# Substitutions in a minibinder against a PadR family regulator

The target is a PadR family transcriptional regulator from Thermoprotei.

Target sequence: MTLREEPPLRRLKKKTGVECLWIYILAYLKSRDRYPYEIIHIIREKHGFDPGLVLPYVVFKKLEKANYVVSKTIGNRKYYSITDKGRRLLEDGLKYLEELVNSLKEAD

Starting binder sequence: SKERMRELVRYLKRNIPILERILARLEKKRDPEFIASIKLMIEQILASVVQKKFDAEDRGELTDELKSLFAEAKRLLNEVDKLMQ

Folding the sequences together gives this model.
């Protein structure tokens, strides 16, 4: 029997998934430099949603313009590295999500 | 410039038939060895197509012909990527 997700939960997953790619991208750049297609594969496998091919590249460009990441071409691939500014944004985002979850769990 | 725009058209017209042949082959059989053999090439074409479209948009160099070619390349890349999964 196939479980069908309730519409509000499906919307939550969309809002915190494909519509919030920057946090996934920064998270997987935290430990090492990566190229965009590599991160697309990681998201599909680890988080169970498909970010598509084009949107992640747009988000990488936006993150770069705001100095959260920098890029360098090594061989035939454009690798991205997280900056100190990007690390702080990631940390702030993760803290926000943790506090939100804890607060909602404690609601009376 | 006009020369940059001609180079973009040439690049896309060269790569679209390549993607079409790859797609046709994957539609027949999703062969793991074949998929492994094309993965880097698909990666490179994807990265290039996205970057070239972004740069052309920033320069105001997207003619109707280029818009159509970029859309076709994107469509083919999406189909190839889906079958490679």
């Amino acid at each position: 029997m196939t479980l069908r997700e309730e519409p509000p939960l499906r919307r939550l997953k969309k809002k915190t998934g494909v519509e919030c790619l920057w946090i996934y991208i920064l998270a997987y750049l935290k430990s090492r430099d990566r190229y965009p297609y590599e991160i697309i594969h990681i998201i599909r496998e680890k988080h169970g949603f498909d970010p598509g091919l084009v949107l992640p590249y747009v988000v990488f460009k936006k993150l770069e313009k705001a100095n959260y990441v920098v890029s360098k071409t090594i061989g035939n691939r454009k690798y991205y590295s997280i900056t100190d500014k990007g690390r702080r944004l990631l940390e702030d985002g993760l803290k926000y999500l943790e506090e939100l979850v804890n607060s909602l769990k404690e609601a009376d | 410039s006009k020369e940059r725009m001609r180079e973009l058209v040439r690049y896309l017209k060269r790569n679209i038939p390549i993607l079409e042949r790859i797609l046709a082959r994957l539609e027949k059989k999703r062969d793991p060895e074949f998929i492994a053999s094309i993965k880097l090439m698909i990666e490179q074409i994807l990265a290039s197509v996205v970057q070239k479209k972004f740069d052309a948009e920033d320069r105001g160099e997207l003619t109707d012909e280029l818009k159509s070619l970029f859309a076709e390349a994107k469509r083919l890349l999406n189909e190839v990527d889906k079958l490679m999964q």

All structures and binding outcomes described here are predictions from modelled target–binder complexes, not measurements.

## 1. E43A/F54Y

E43A/F54Y ranks far worse than the starting binder, which remains the parent. In the parent's second helix, E43 lies against target Y35 and Y37 and forms a salt bridge with R77, while F54 rests on target K61. Alanine removes the charge, and tyrosine adds a hydroxyl to the ring. The mutant has no reliable binding pose, and either substitution could be responsible.

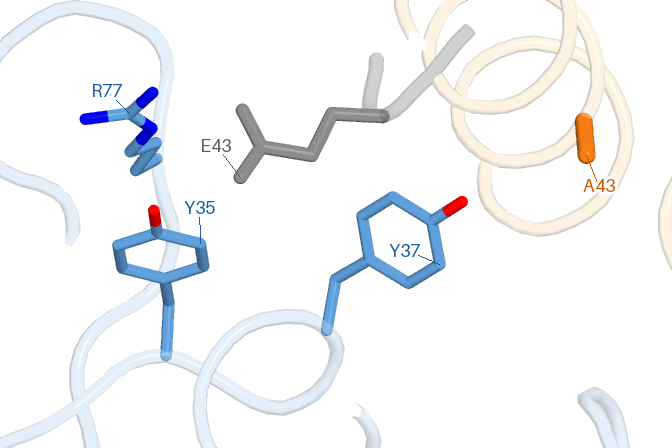
E43A near target Y35, Y37 and R77, with the mutant overlaid on the parent's pose (old side chain gray, new orange, target residues blue). Only one of the repeated predictions is pictured each time, with dashes for its possible hydrogen bonds; some don't hold up in repeat predictions, and the text doesn't count them.

## 2. D58E/D81G

With D58E/D81G the modelled interaction gets stronger, and this mutant becomes the parent. In helix 2, D58 has no lasting target contact, but the longer glutamate reaches a salt bridge with target K65. In helix 3, glycine gives up D81's hydrogen bond to target Y37 and salt bridge with R44. Packing also rearranges: binder L46, for example, leaves target Y37 and gains V54. The new salt bridge plausibly helps, although neither substitution is tested alone.

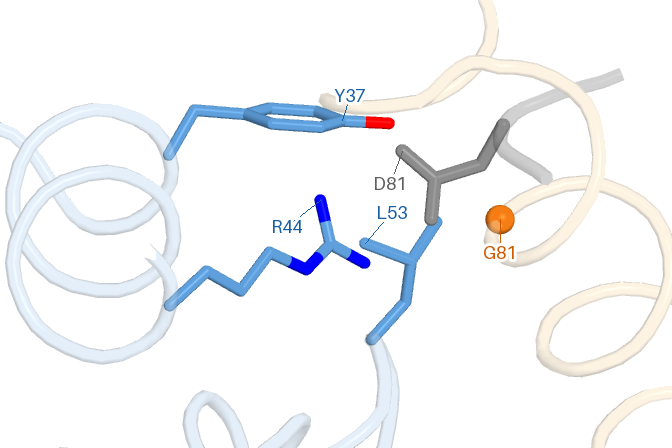
D81G beside target Y37, R44 and L53.

## 3. E43D/L77M

E43D/L77M is predicted to be harmful and is dropped. Aspartate keeps the charge but is one carbon shorter, and it trades the contacts with target Y37 and R77 for a hydrogen bond and packing with Y57. In binder helix 3, methionine touches target V54 just as leucine does. The lost salt bridge is the likelier cause, suggesting that reach matters as well as charge.

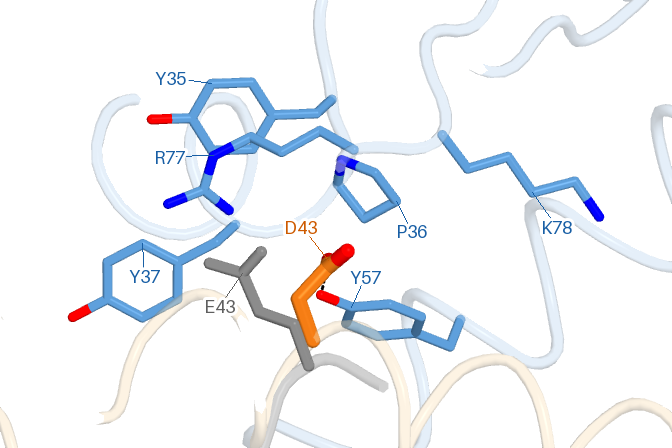
E43D among target residues including Y37, Y57 and R77.

## 4. L40V/E43A

The L40V/E43A mutant ranks far worse, so the parent stays. Valine shortens the helix 2 side chain that rests on target N76, and alanine again removes the partner of target R77. No dependable pose emerges. Both mutants carrying E43A fare badly, which casts suspicion on that substitution without isolating it.

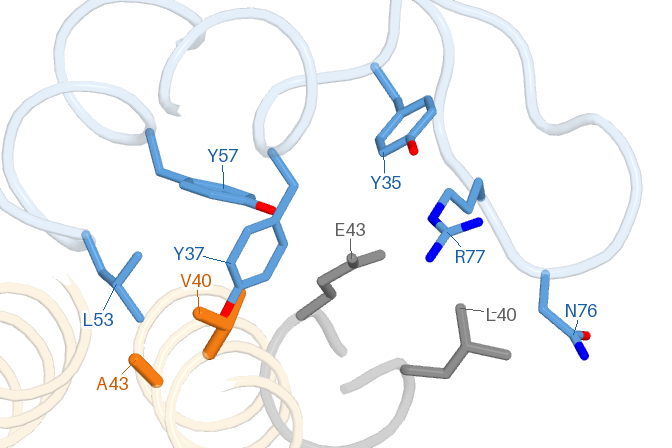
L40V/E43A overlaid on the parent's pose, near target Y37, N76 and R77.

## 5. K39E/E43P

K39E/E43P is predicted to be very harmful and is discarded. Binder K39 lies on target Y37, close to the like charge of R77, so a glutamate there might seem attractive. Proline at 43, however, removes the existing salt bridge and lacks the backbone NH that a helix needs. The model finds no convincing pose, and any benefit of K39E cannot be judged.

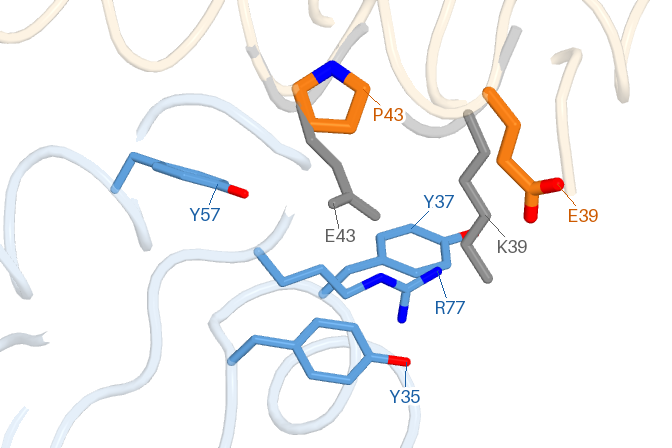
K39E/E43P with target Y35, Y37, Y57 and R77.

## 6. I42V/E58R

The modelled interaction gets weaker with I42V/E58R, and the parent is retained. Binder position 42 only grazes target L53 with either side chain. Arginine at 58 loses the salt bridge to target K65 and finds no other steady partner, while binder V50 loses contact with target K61. The charge reversal is the more probable cause, since this part of the target presents several lysines.

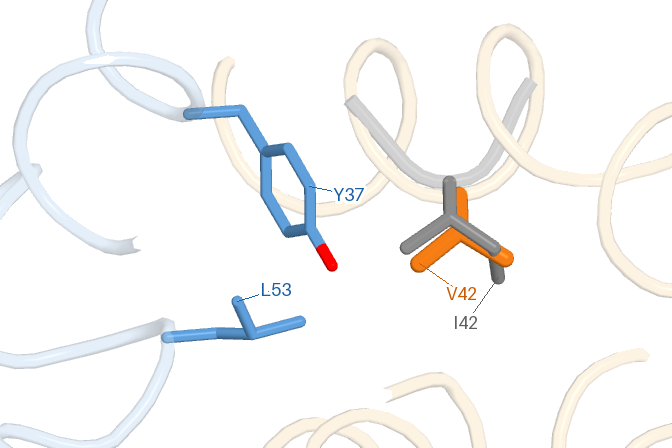
I42V beside target Y37 and L53.

## 7. A47S/S68A

A47S/S68A ranks better and becomes the new parent. Serine at 47 sits against target Y57, as alanine does, and position 68 in helix 3 has no steady target contact before or after. The contacts do not explain the gain. Alanine generally favors helices more than serine, so S68A may steady the binder's fold.

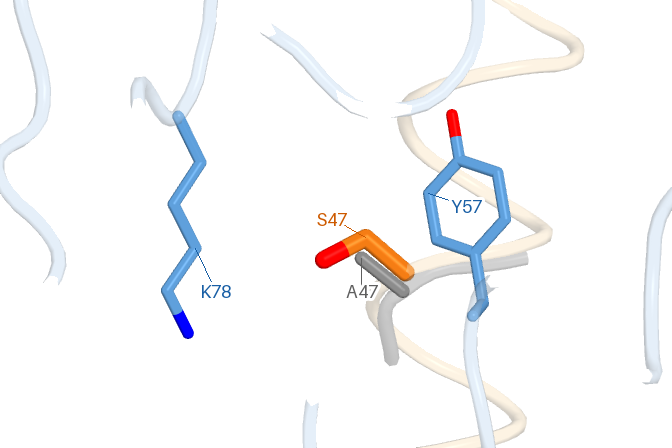
A47S near target Y57 and K78.

## 8. Q85V

Q85V is predicted to be harmless, but it brings no gain and is not kept. The binder's terminal glutamine leans on target R44 and hydrogen-bonds to D50, whereas valine holds on to neither. These contacts appear dispensable, perhaps because a chain end is mobile and exposed to water.

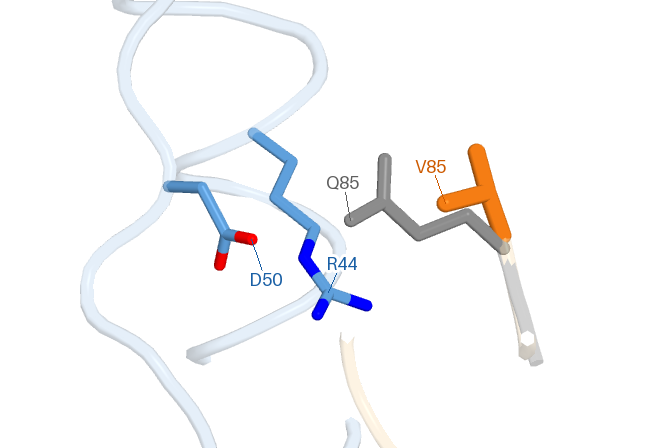
Q85V with target R44 and D50.

## 9. L46F/Q85E

L46F/Q85E ranks far below the parent and is set aside. L46, in helix 2, fits against a hydrophobic patch formed by target L53, V54 and Y57. Phenylalanine puts a rigid ring there, while glutamate at 85 brings a negative charge near target D50 as well as R44. The mutant has no reliable pose. Since position 85 tolerates valine, crowding at 46 is the stronger suspect, though the added charge may contribute.

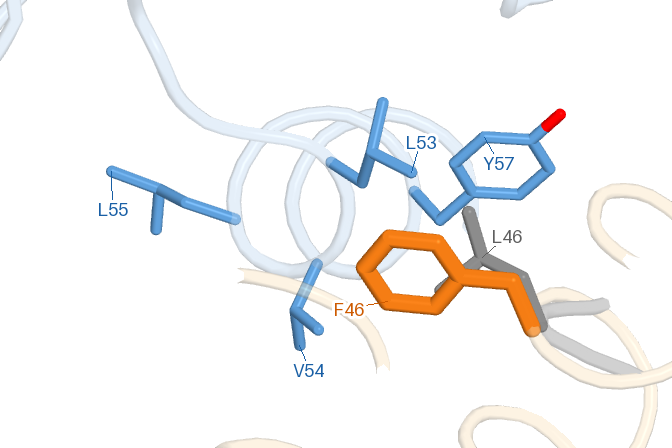
L46F overlaid on the parent's pose, against target L53, V54, L55 and Y57.

## 10. L40N/N78H

For L40N/N78H the modelled interaction gets much weaker, and the parent stands. In this parent L40 covers target N76 and R77, which the polar asparagine hardly touches. Binder N78, in helix 3, hydrogen-bonds to the backbone of target L53 and V54; histidine loses those bonds and only brushes V54. Backbone groups demand precise geometry, which the larger ring probably cannot supply, but either loss could explain the result.

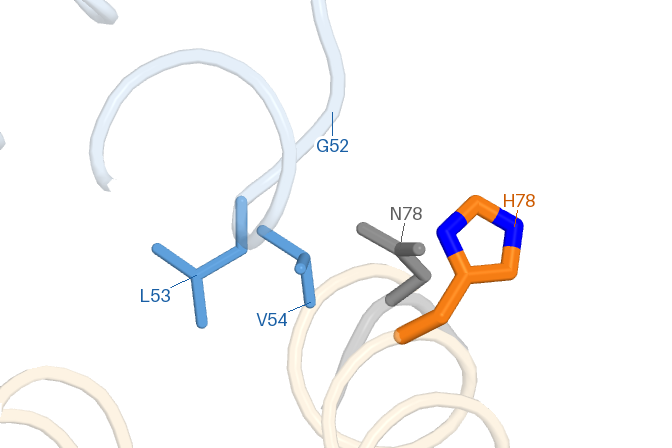
N78H near target G52, L53 and V54.

## 11. F54N

On its own, F54N is predicted to be very harmful, so phenylalanine stays. The parent's ring rests on target K61, whose long hydrocarbon stem offers a nonpolar surface. With the smaller, polar asparagine, no credible pose is found. This single substitution shows that position 54 matters, probably through hydrophobic packing.

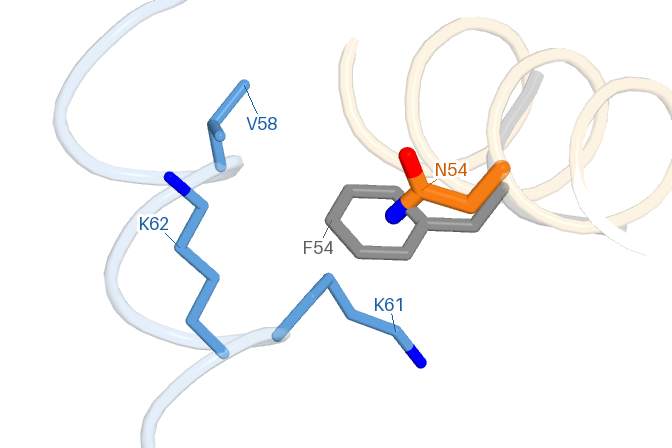
F54N with target V58, K61 and K62.

## 12. Q51N/G81D

Q51N/G81D ranks worse and is not carried forward. Binder Q51, in helix 2, hydrogen-bonds to target K61, which the shorter asparagine scarcely reaches. Aspartate at 81 regains its hydrogen bond to target Y37 and salt bridge with R44, but binder K39, L46 and V50 lose packing on target Y37, V54 and V58, respectively. Restoring attractive polar contacts is evidently no guarantee of a better overall prediction.

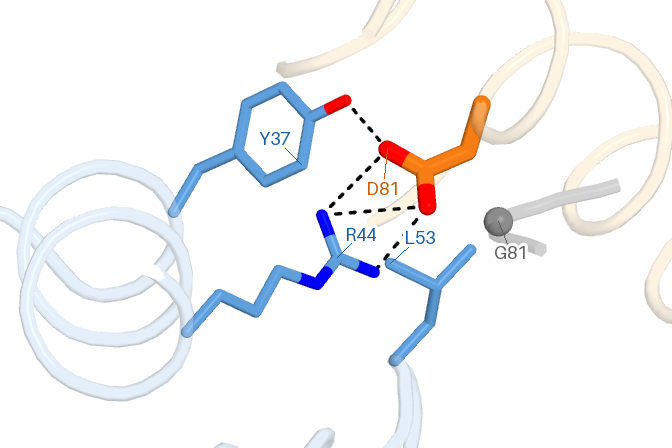
G81D beside target Y37, R44 and L53.

## 13. L46V

The modelled interaction gets much stronger with L46V alone, making this mutant the parent. Valine keeps leucine's contacts with target L53, V54 and Y57. In addition, binder L77 now meets target L53, and binder M84 meets Y37. The smaller side chain probably lets helix 3 settle against the target while still covering the hydrophobic patch.

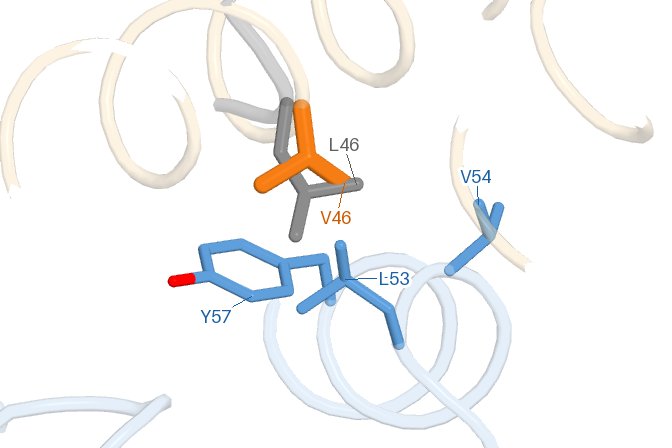
L46V against target L53, V54 and Y57.

## 14. E43L/V46F

E43L/V46F ranks far worse, leaving the parent unchanged. Leucine at 43 cannot form a salt bridge with target R77, and phenylalanine at 46 puts bulk back against target L53, V54 and Y57. No trustworthy pose results. Both substitutions echo earlier unfavorable mutants, and their effects cannot be separated.

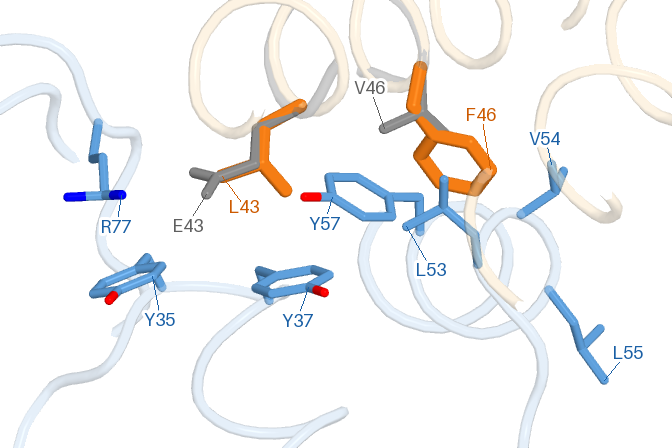
E43L/V46F overlaid on the parent's pose, near target Y37, L53, V54, Y57 and R77.

## 15. K74A/G81D

K74A/G81D is predicted to be helpful and is adopted as the parent. Alanine at 74, in helix 3, still touches target V54 without lysine's length or charge. At 81, glycine's backbone hydrogen bond to target R44 gives way to a salt bridge, a hydrogen bond to Y37 and packing on L53, although the like-charged D50 is close. Binder V50 gains target K61, while M84 leaves target Y37.

G81D also appears in mutant 12, which ranks worse than its own parent. The difference may lie in the accompanying substitutions or in the valine now at 46, so aspartate cannot take sole credit.

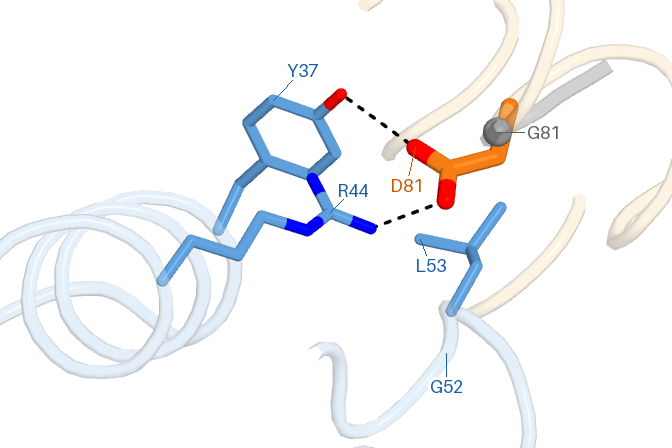
G81D with target Y37, R44, G52 and L53.

## 16. V46W/Q51W

V46W/Q51W ranks far worse and is rejected. W46 reaches target Y37 and hydrogen-bonds to the L53 backbone, but loses V54. W51 exchanges the hydrogen bond to target K61 for packing on Y57, K61 and K78. The pose shifts, pulling binder K39 off target Y37 and L40 off N76 and R77. The large rings seem to make their new contacts at the expense of the overall fit.

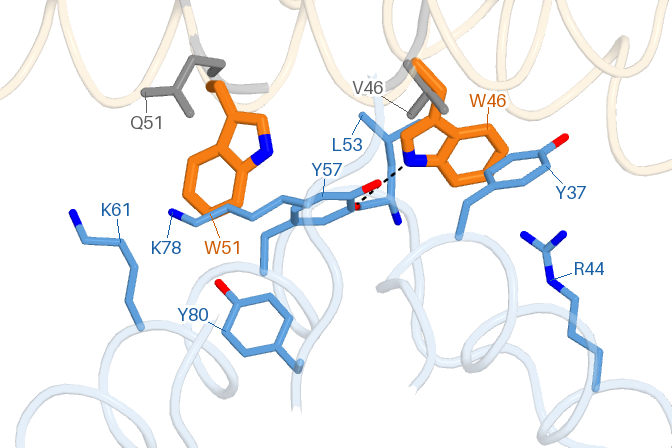
V46W/Q51W near target Y37, L53, Y57, K61 and K78, with the parent overlaid on the new pose.

## What the predictions favor

The best design is mutant 15. It carries L46V/A47S/D58E/S68A/K74A, with position 81 back at aspartate, and ranks far better than the starting binder, with a confidently modelled interface.

Final binder sequence: SKERMRELVRYLKRNIPILERILARLEKKRDPEFIASIKLMIEQIVSSVVQKKFDAEERGELTDELKALFAEAARLLNEVDKLMQ

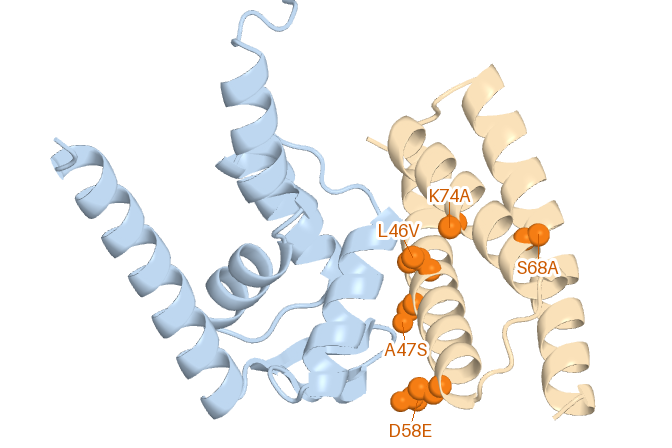
The final complex, with the target pale blue, the binder pale orange and side chains that differ from the start as orange spheres.

The predictions favor a compact hydrophobic residue at binder position 46, against target L53, V54 and Y57, and phenylalanine at 54, against target V58, K61 and K62. Single substitutions support both choices. Binder V50 and L77 add to the nonpolar contact, and small residues suffice at 47 and 74.

Paired substitutions suggest, less firmly, that the surrounding side chains need the appropriate length as well as chemistry. They favor glutamates at 43 and 58 for target R77 and K65, glutamine at 51 for K61, asparagine at 78 for the L53 and V54 backbone, and leucine at 40 for N76 and R77. Aspartate at 81 pairs with target Y37 and R44, though its value may depend on context, and the contacts of binder Q85 appear optional.

The changes to avoid, on these predictions, are aromatic bulk at 46, a small polar residue at 54, shortening or neutralizing E43, and a positive charge at 58.